# Fitting an antibody to the sheet and tail of an HMA domain

The surface covered by this antibody Fv consists of several β-strands, the start of a helix and a C-terminal tail rich in proline and glycine. It belongs to a bacterial HMA domain-containing protein. Every structure and binding effect described here is computed by a structure prediction model, not measured.

Target: MEQSKIVLLEVGGMSCGGCSANVKRILDSRPGVEYSSVDLSGGRAEVGYRPAETGPEALAAALARAGYAASVPPGGGAV

Starting design: VH: QVQLVESGGGVVQPGRSLRLSCAASGFAGTPGYQHWIRQSPGKGLEWVAIILGSGKRAYYADSVKGRFTISRDNSKNTLYLQMNSLRAEDTAVYYCAKYFFVLGGIPQVYNVWGQGTTVTVSS VL: DIQMTQSPSTLSTSVGDRVTITCRASQSVYSYLAWYQQKPGKAPKLLIYKASNLQSGVPSRFSGSGSGTEFTLTISSLQPDDFATYYCQQEYDGITFGQGTKLEIK

Computed backbone of the complex, before any changes:
Amino acid sequence: MEQSKIVLLEVGGMSCGGCSANVKRILDSRPGVEYSSVDLSGGRAEVGYRPAETGPEALAAALARAGYAASVPPGGGAV
Amino acid sequence: QVQLVESGGGVVQPGRSLRLSCAASGFAGTPGYQHWIRQSPGKGLEWVAIILGSGKRAYYADSVKGRFTISRDNSKNTLYLQMNSLRAEDTAVYYCAKYFFVLGGIPQVYNVWGQGTTVTVSS
Amino acid sequence: DIQMTQSPSTLSTSVGDRVTITCRASQSVYSYLAWYQQKPGKAPKLLIYKASNLQSGVPSRFSGSGSGTEFTLTISSLQPDDFATYYCQQEYDGITFGQGTKLEIK
Repeated sequence: MEQSKIVLLEVGGMSCGGCSANVKRILDSRPGVEYSSVDLSGGRAEVGYRPAETGPEALAAALARAGYAASVPPGGGAV
Repeated sequence: QVQLVESGGGVVQPGRSLRLSCAASGFAGTPGYQHWIRQSPGKGLEWVAIILGSGKRAYYADSVKGRFTISRDNSKNTLYLQMNSLRAEDTAVYYCAKYFFVLGGIPQVYNVWGQGTTVTVSS
Repeated sequence: DIQMTQSPSTLSTSVGDRVTITCRASQSVYSYLAWYQQKPGKAPKLLIYKASNLQSGVPSRFSGSGSGTEFTLTISSLQPDDFATYYCQQEYDGITFGQGTKLEIK
């Protein structure tokens, strides 16, 4: 079985609880995402995913389309 | 004036254990990723382990899974690597490294490495 | 795993030269690539992050370019302090380093 991966994304534009809930909904709706955990105060999202189906760039792009700038931070490669 | 200092290296026989420590001083900033990275003449630089968030999630290179444990004591501002069942191929200089990101204006990356501690595993 | 291959492995060069070091990834890492400098007995020092962003305190003669699978570190006019070993590192999927490029005095 393909092993799951975890990435921590830096996410901009989360100024309220509704924003963090929306980020979680976007991430959780992506094919291949097993879970997400969004930290509003830290501006971060931890995402567990199946690498055959999605990846950090696709996840960041999905957030960007919804108005949330996102990227893998330096030193933060998926594990 | 941020510093990381590793300690706990030494010469040990295969199958034995060592615990490495990485003490941090002079630190301010958001929590980031803390890593152990090792360097050997044969394999160069190799990532070993990462610890995330409050210290509850840890991940390992396949070569060390089940044998090494990364942990952090926030009250002492110290990162640890417990190395069990050591093998000759674990011989390396072990660095701790901390990466964090400062938001605002032009993004600034803080990248701090210690000077390393040497682990030699030989009969 | 994403493998990183640097070329050349060793480069003999002179002060004042323009130096180019190449790093190739086995699959796309987009722009999630860093460059490090390491001198004997010292830990690696970050020079460039996200392919082209110069780290604070690094002289402007250093620059990085590329995306996807091919990346370049350039030193526009080599200084004596620049003789060292240089490593690329991808940070898209896991963390892997190139094997290094040693810059030596000609």

Numbering is sequential along each chain, and binder residues are marked heavy or light. Each variant is built on the incumbent, the best design so far, and compared with it.

## The rim of the site

Variant 1 makes light G94→Y, at a glycine whose backbone hydrogen-bonds to the backbone of target A78. Predicted binding is greatly reduced. No reliable complex emerges, perhaps because a rigid ring fits badly where the two backbones meet.

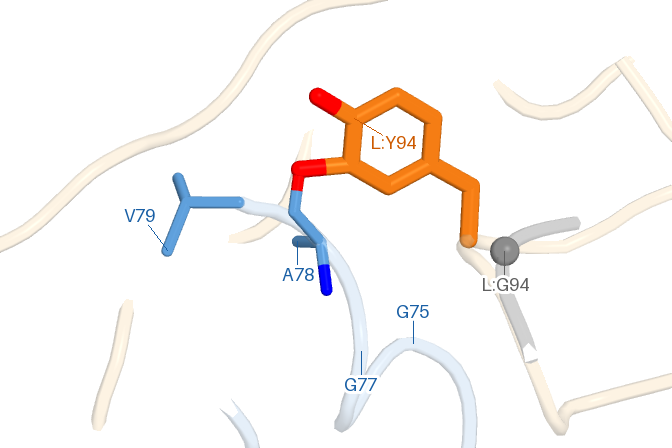
Light G94→Y beside target G77, A78 and V79, with the old residue gray, the new one orange and the target blue. The close-ups each come from a single predicted structure, whose polar contacts are dashed; the description keeps to bonds found in a majority of the models.

Variant 2 combines heavy P31→D, heavy F100→G and light Y30→G. The proline's backbone hydrogen-bonds to target R44, the phenylalanine has no lasting target contact, and the tyrosine lies against target E57. This is a far poorer predicted binder, with no dependable pose. Two new glycines may loosen the loops, but no single mutation can be blamed.

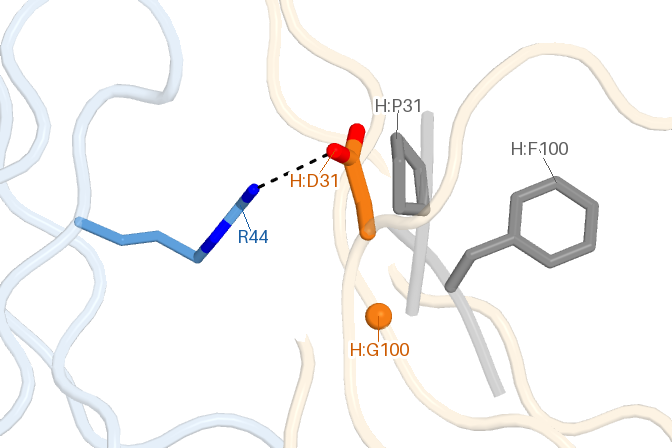
Heavy P31→D and F100→G, shown with target R44.

## Where the tail meets the sheet

Variant 3 pairs heavy Y33→V with heavy Y99→E. Heavy Y33 hydrogen-bonds to the backbone of target L8 and touches target L8, P73, G75 and G76, while heavy Y99 rests on target P74 and G75. The pair is predicted to weaken binding severely. The antibody's placement becomes uncertain, plausibly because the tail loses two supporting rings.

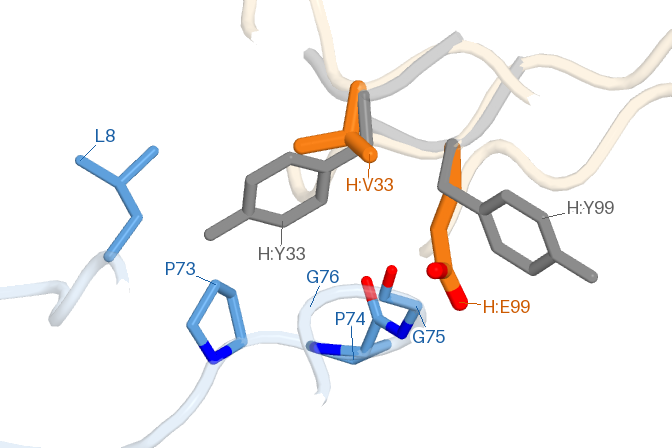
Heavy Y33→V and Y99→E, overlaid on the incumbent's pose near target L8, P74 and G75.

Variant 4 changes the same tyrosines, as heavy Y33→I and Y99→R, and adds heavy F101→V at a residue that grazes target E10. It is predicted to bind much worse and again has no trustworthy pose. A branched side chain and a charged one seem poor substitutes for the rings, whichever the charge.

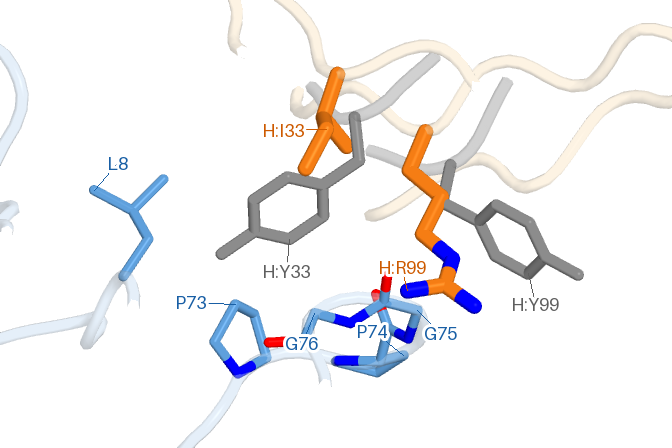
Heavy Y33→I and Y99→R, overlaid on the incumbent's pose near target L8, P74 and G75.

Variant 5 carries heavy P31→A, heavy Y33→Q and light Y30→F, at residues that meet target R44, target L8 and the tail, and target E57, respectively. Predicted binding falls sharply, leaving the contacts unresolved. Losing heavy Y33 is a possible cause, though the other mutations may contribute.

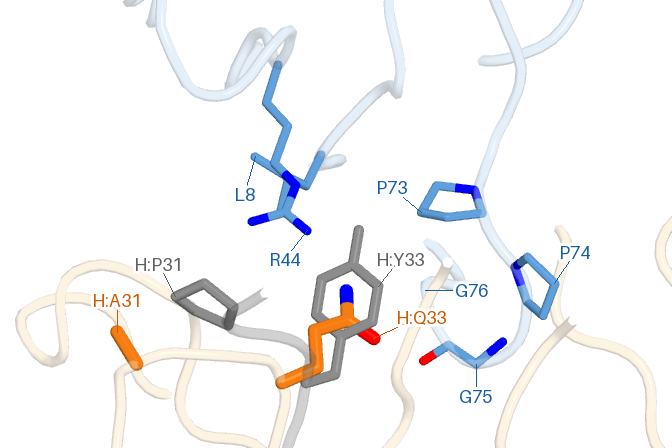
Heavy Y33→Q and P31→A, overlaid on the incumbent's pose near target L8, R44 and P73.

Variant 6 makes heavy Y33→H alone, changing the ring that spans target L8 and the tail. It is a much poorer predicted binder and cannot be placed reliably. Histidine probably lacks the reach and hydrophobic surface that let tyrosine hold strand and tail at once.

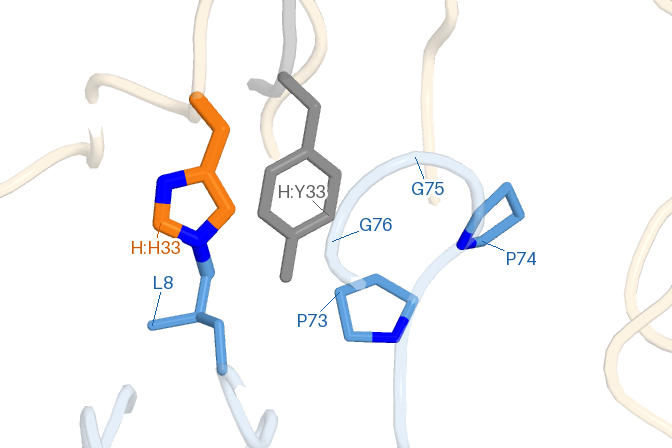
Heavy Y33→H beside target L8 and P73 through G76.

## Along the tail

Variant 7 makes light K50→Y, replacing a lysine that hydrogen-bonds to target S71 and the backbone of target V72. The mutation is predicted to weaken binding greatly. No clear pose remains to inspect, but a slender, flexible donor may suit this spot better than a ring.

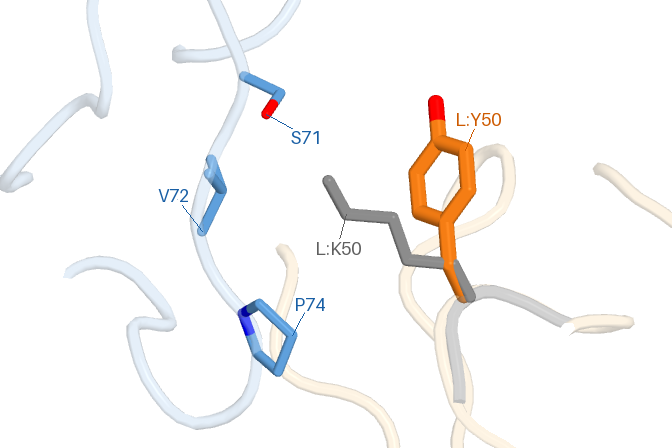
Light K50→Y, overlaid on the incumbent's pose near target S71, V72 and P74.

Variant 8 makes light I95→Y, where isoleucine sits against target G75. Predicted binding is improved, and this variant becomes the incumbent. The tyrosine hydrogen-bonds to the backbone of target G75 and G77 and lies against both, as well as target V79. Glycines leave their backbone accessible, so a ring bearing a hydroxyl can both cover and bond to them. That apparently outweighs losses elsewhere, including the contacts of heavy Y33 with target P73 and G76.

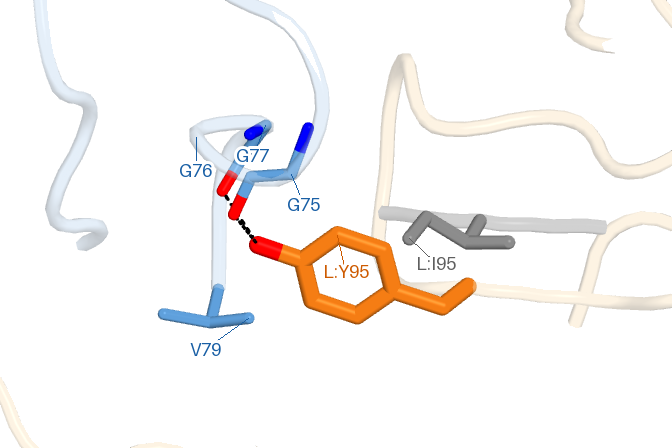
Light I95→Y beside target G75, G76, G77 and V79.

## The face of the sheet

Variant 9 joins heavy L52→K to light D93→E. The leucine touches target L8, and the aspartate forms a salt bridge with target K5. The design is predicted to bind far worse, with no credible pose. A charge against hydrophobic target L8 is a likely cost, although the longer acid could also matter.

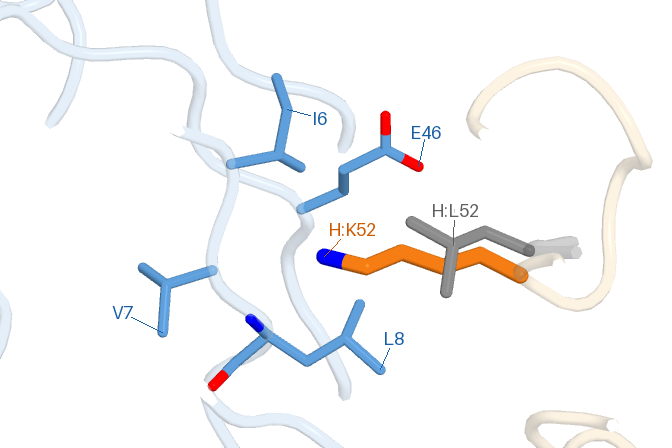
Heavy L52→K, overlaid on the incumbent's pose near target I6, L8 and E46.

Variant 10 introduces heavy T30→D and F101→G. The threonine only brushes target R44, whereas the phenylalanine now rests on target E10 and R44. The result is a better predicted binder, and both mutations are kept. Heavy D30 forms a salt bridge with target R44, despite the like charge of nearby target D39, and the glycine leaves only a faint contact with that arginine. Charge pairing and reduced bulk may both help.

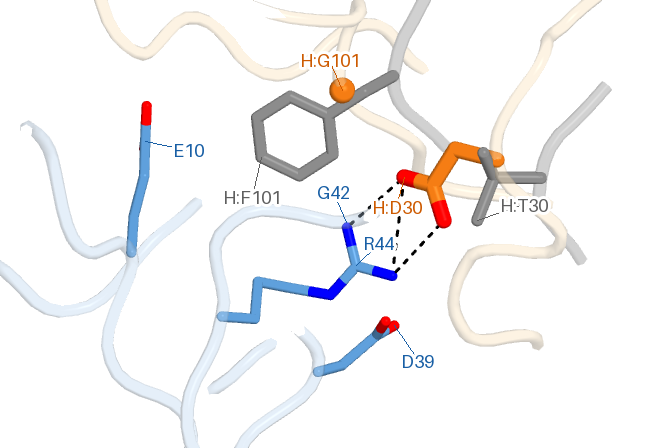
Heavy F101→G and T30→D, shown with target E10, D39 and R44.

Variant 11 makes heavy P31→D and L52→V. The proline now has no persistent contact, and the leucine meets target L8 and E46. Predicted binding is reduced. Heavy D31 makes a backbone hydrogen bond with target R44, but heavy D30 loses its salt bridge, and the shorter valine scarcely reaches target L8. Either loss could explain the decline.

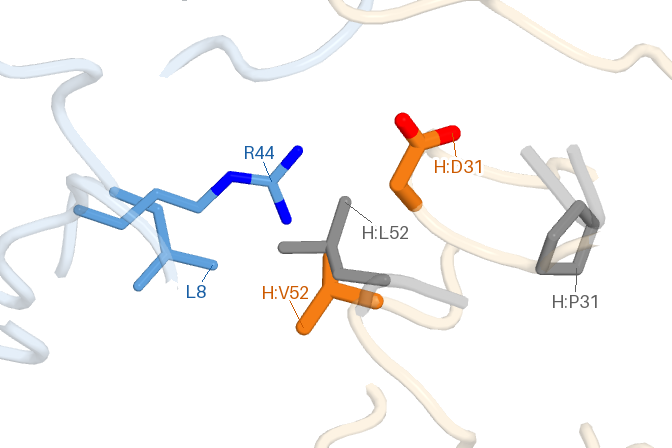
Heavy L52→V and P31→D near target L8 and R44, with the incumbent overlaid on the new pose.

## The CDR3 loops and the tail's prolines

Variant 12 combines heavy G55→R, heavy P107→G and light E91→S. The glycine has no stable contact and the proline skims target E10. The glutamate touches target G77 and hydrogen-bonds to the backbone of target G75 and A78. Together the mutations are predicted to strengthen binding, and all three pass into the incumbent.

Light S91 hydrogen-bonds to the backbone of target P73 and sits against target P74, which light A34 now also reaches. Neither new heavy residue engages the target steadily. The small serine may let the prolines settle closer, but its effect is not isolated.

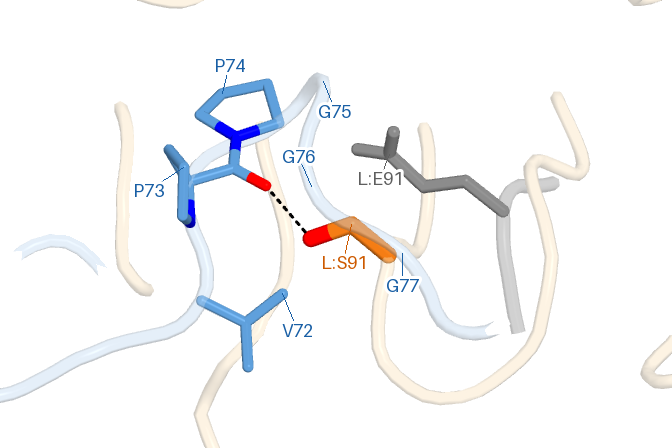
Light E91→S beside target V72 through G77.

Variant 13 carries heavy L103→N, heavy Y110→Q and light G94→R. The leucine covers target E10 and G43, the tyrosine hydrogen-bonds to target E10 and lies on target P73 and P74, and the glycine pairs with the backbone of target A78. The variant is predicted to bind worse. Both new heavy residues lose hold of the target, which probably accounts for the decline. Light R94 keeps the backbone bond, so that bond does not require glycine.

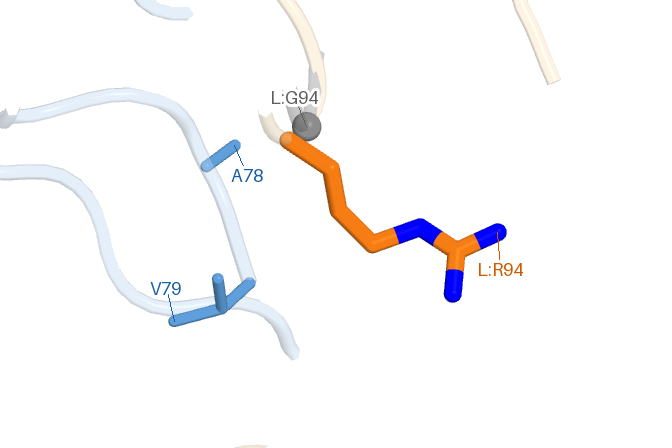
Light G94→R beside target A78 and V79.

Variant 14 makes heavy G101→F, returning the starting residue to a position that just grazes target R44. Predicted binding is reduced. Yet the ring touches target E10, R44 and P73, and heavy I106 gains contacts too. The contacts do not explain this result; the loop may simply sit more comfortably with glycine.

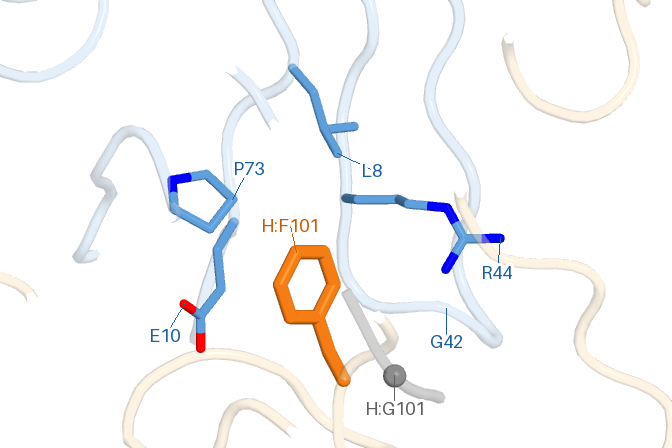
Heavy G101→F, shown with target E10, R44 and P73.

Variant 15 makes heavy G104→P at a CDR-H3 residue with no regular target partner. It is a far poorer predicted binder. The proline finds no partner either, but the pose shifts and heavy W47 loses contact with target V79. Proline's restricted backbone may reshape the loop.

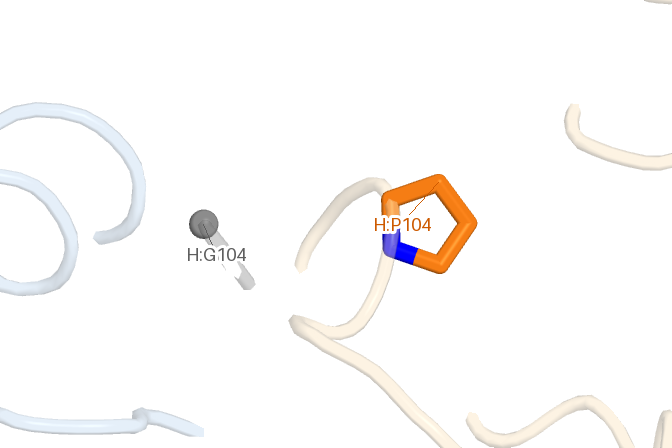
Heavy G104→P, with the incumbent overlaid on the new pose.

Variant 16 brings together heavy L52→V, G101→F and G104→P. The leucine rests on target L8, while the glycines have little or no target contact. The combination is predicted to weaken binding. The valine still meets target L8, the phenylalanine meets target E10 and P73, and the proline stays unengaged. The loss is milder than with proline alone, suggesting that its cost depends on neighboring residues.

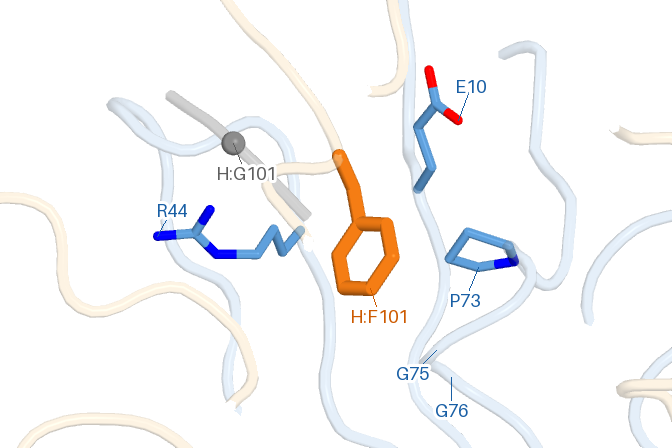
Heavy G101→F near target E10, R44 and P73, with the incumbent overlaid on the new pose.

Variant 17 pairs light Y30→K, at the tyrosine against target E57, with light S91→W, at the serine contacting target P73 and P74. Predicted binding drops steeply. The lysine adds a salt bridge to target E57 and the tryptophan keeps the bond to the backbone of target P73. However, light Y32 loses its packing against target E57 and S71, and light A34 parts from target P74. The large indole may wedge the surfaces apart, though the lysine cannot be ruled out.

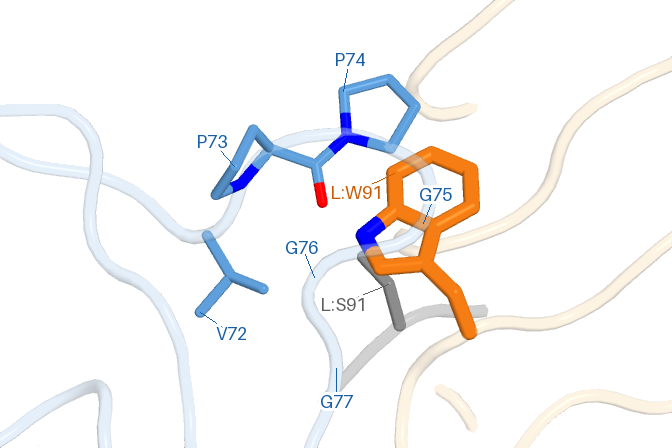
Light S91→W beside target V72 through G77.

## The whole interface

The best design is variant 12, which is predicted to bind far better than the start. It carries heavy T30→D, G55→R, F101→G and P107→G, with light E91→S and I95→Y.

Final design: VH: QVQLVESGGGVVQPGRSLRLSCAASGFAGDPGYQHWIRQSPGKGLEWVAIILGSRKRAYYADSVKGRFTISRDNSKNTLYLQMNSLRAEDTAVYYCAKYFGVLGGIGQVYNVWGQGTTVTVSS VL: DIQMTQSPSTLSTSVGDRVTITCRASQSVYSYLAWYQQKPGKAPKLLIYKASNLQSGVPSRFSGSGSGTEFTLTISSLQPDDFATYYCQQSYDGYTFGQGTKLEIK

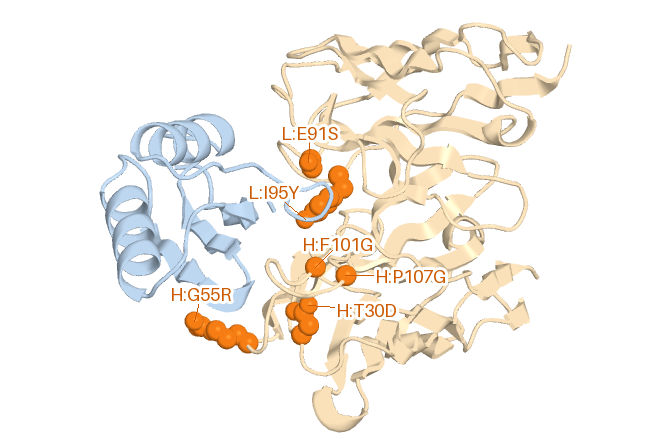
The final complex, with the target pale blue, the binder pale orange and the mutated side chains as orange spheres.

The predictions favor a binder that lines the target's tail with tyrosines and hydrogen-bonds to its exposed backbone. Single mutations support tyrosine at heavy 33 and light 95, and the modelled contacts suggest the same at heavy 99 and 110. A small polar residue at light 91 appears to suit target P73 and P74.

Around the tail, the favored design places heavy L52 on hydrophobic target L8 and light K50 beside target S71. It also matches charges, pairing heavy D30 with target R44, heavy R57 with target E46, and light D93 with target K5.

The predictions argue against tyrosine at light 50 or 94, phenylalanine at heavy 101 and proline at heavy 104, with glycine preferred at the last three positions. Less directly, they disfavor a charge at heavy 52 or 99 and a large ring at light 91. Aromatic bulk is expected to help where it fits the tail, and extra contacts alone do not ensure better predicted binding.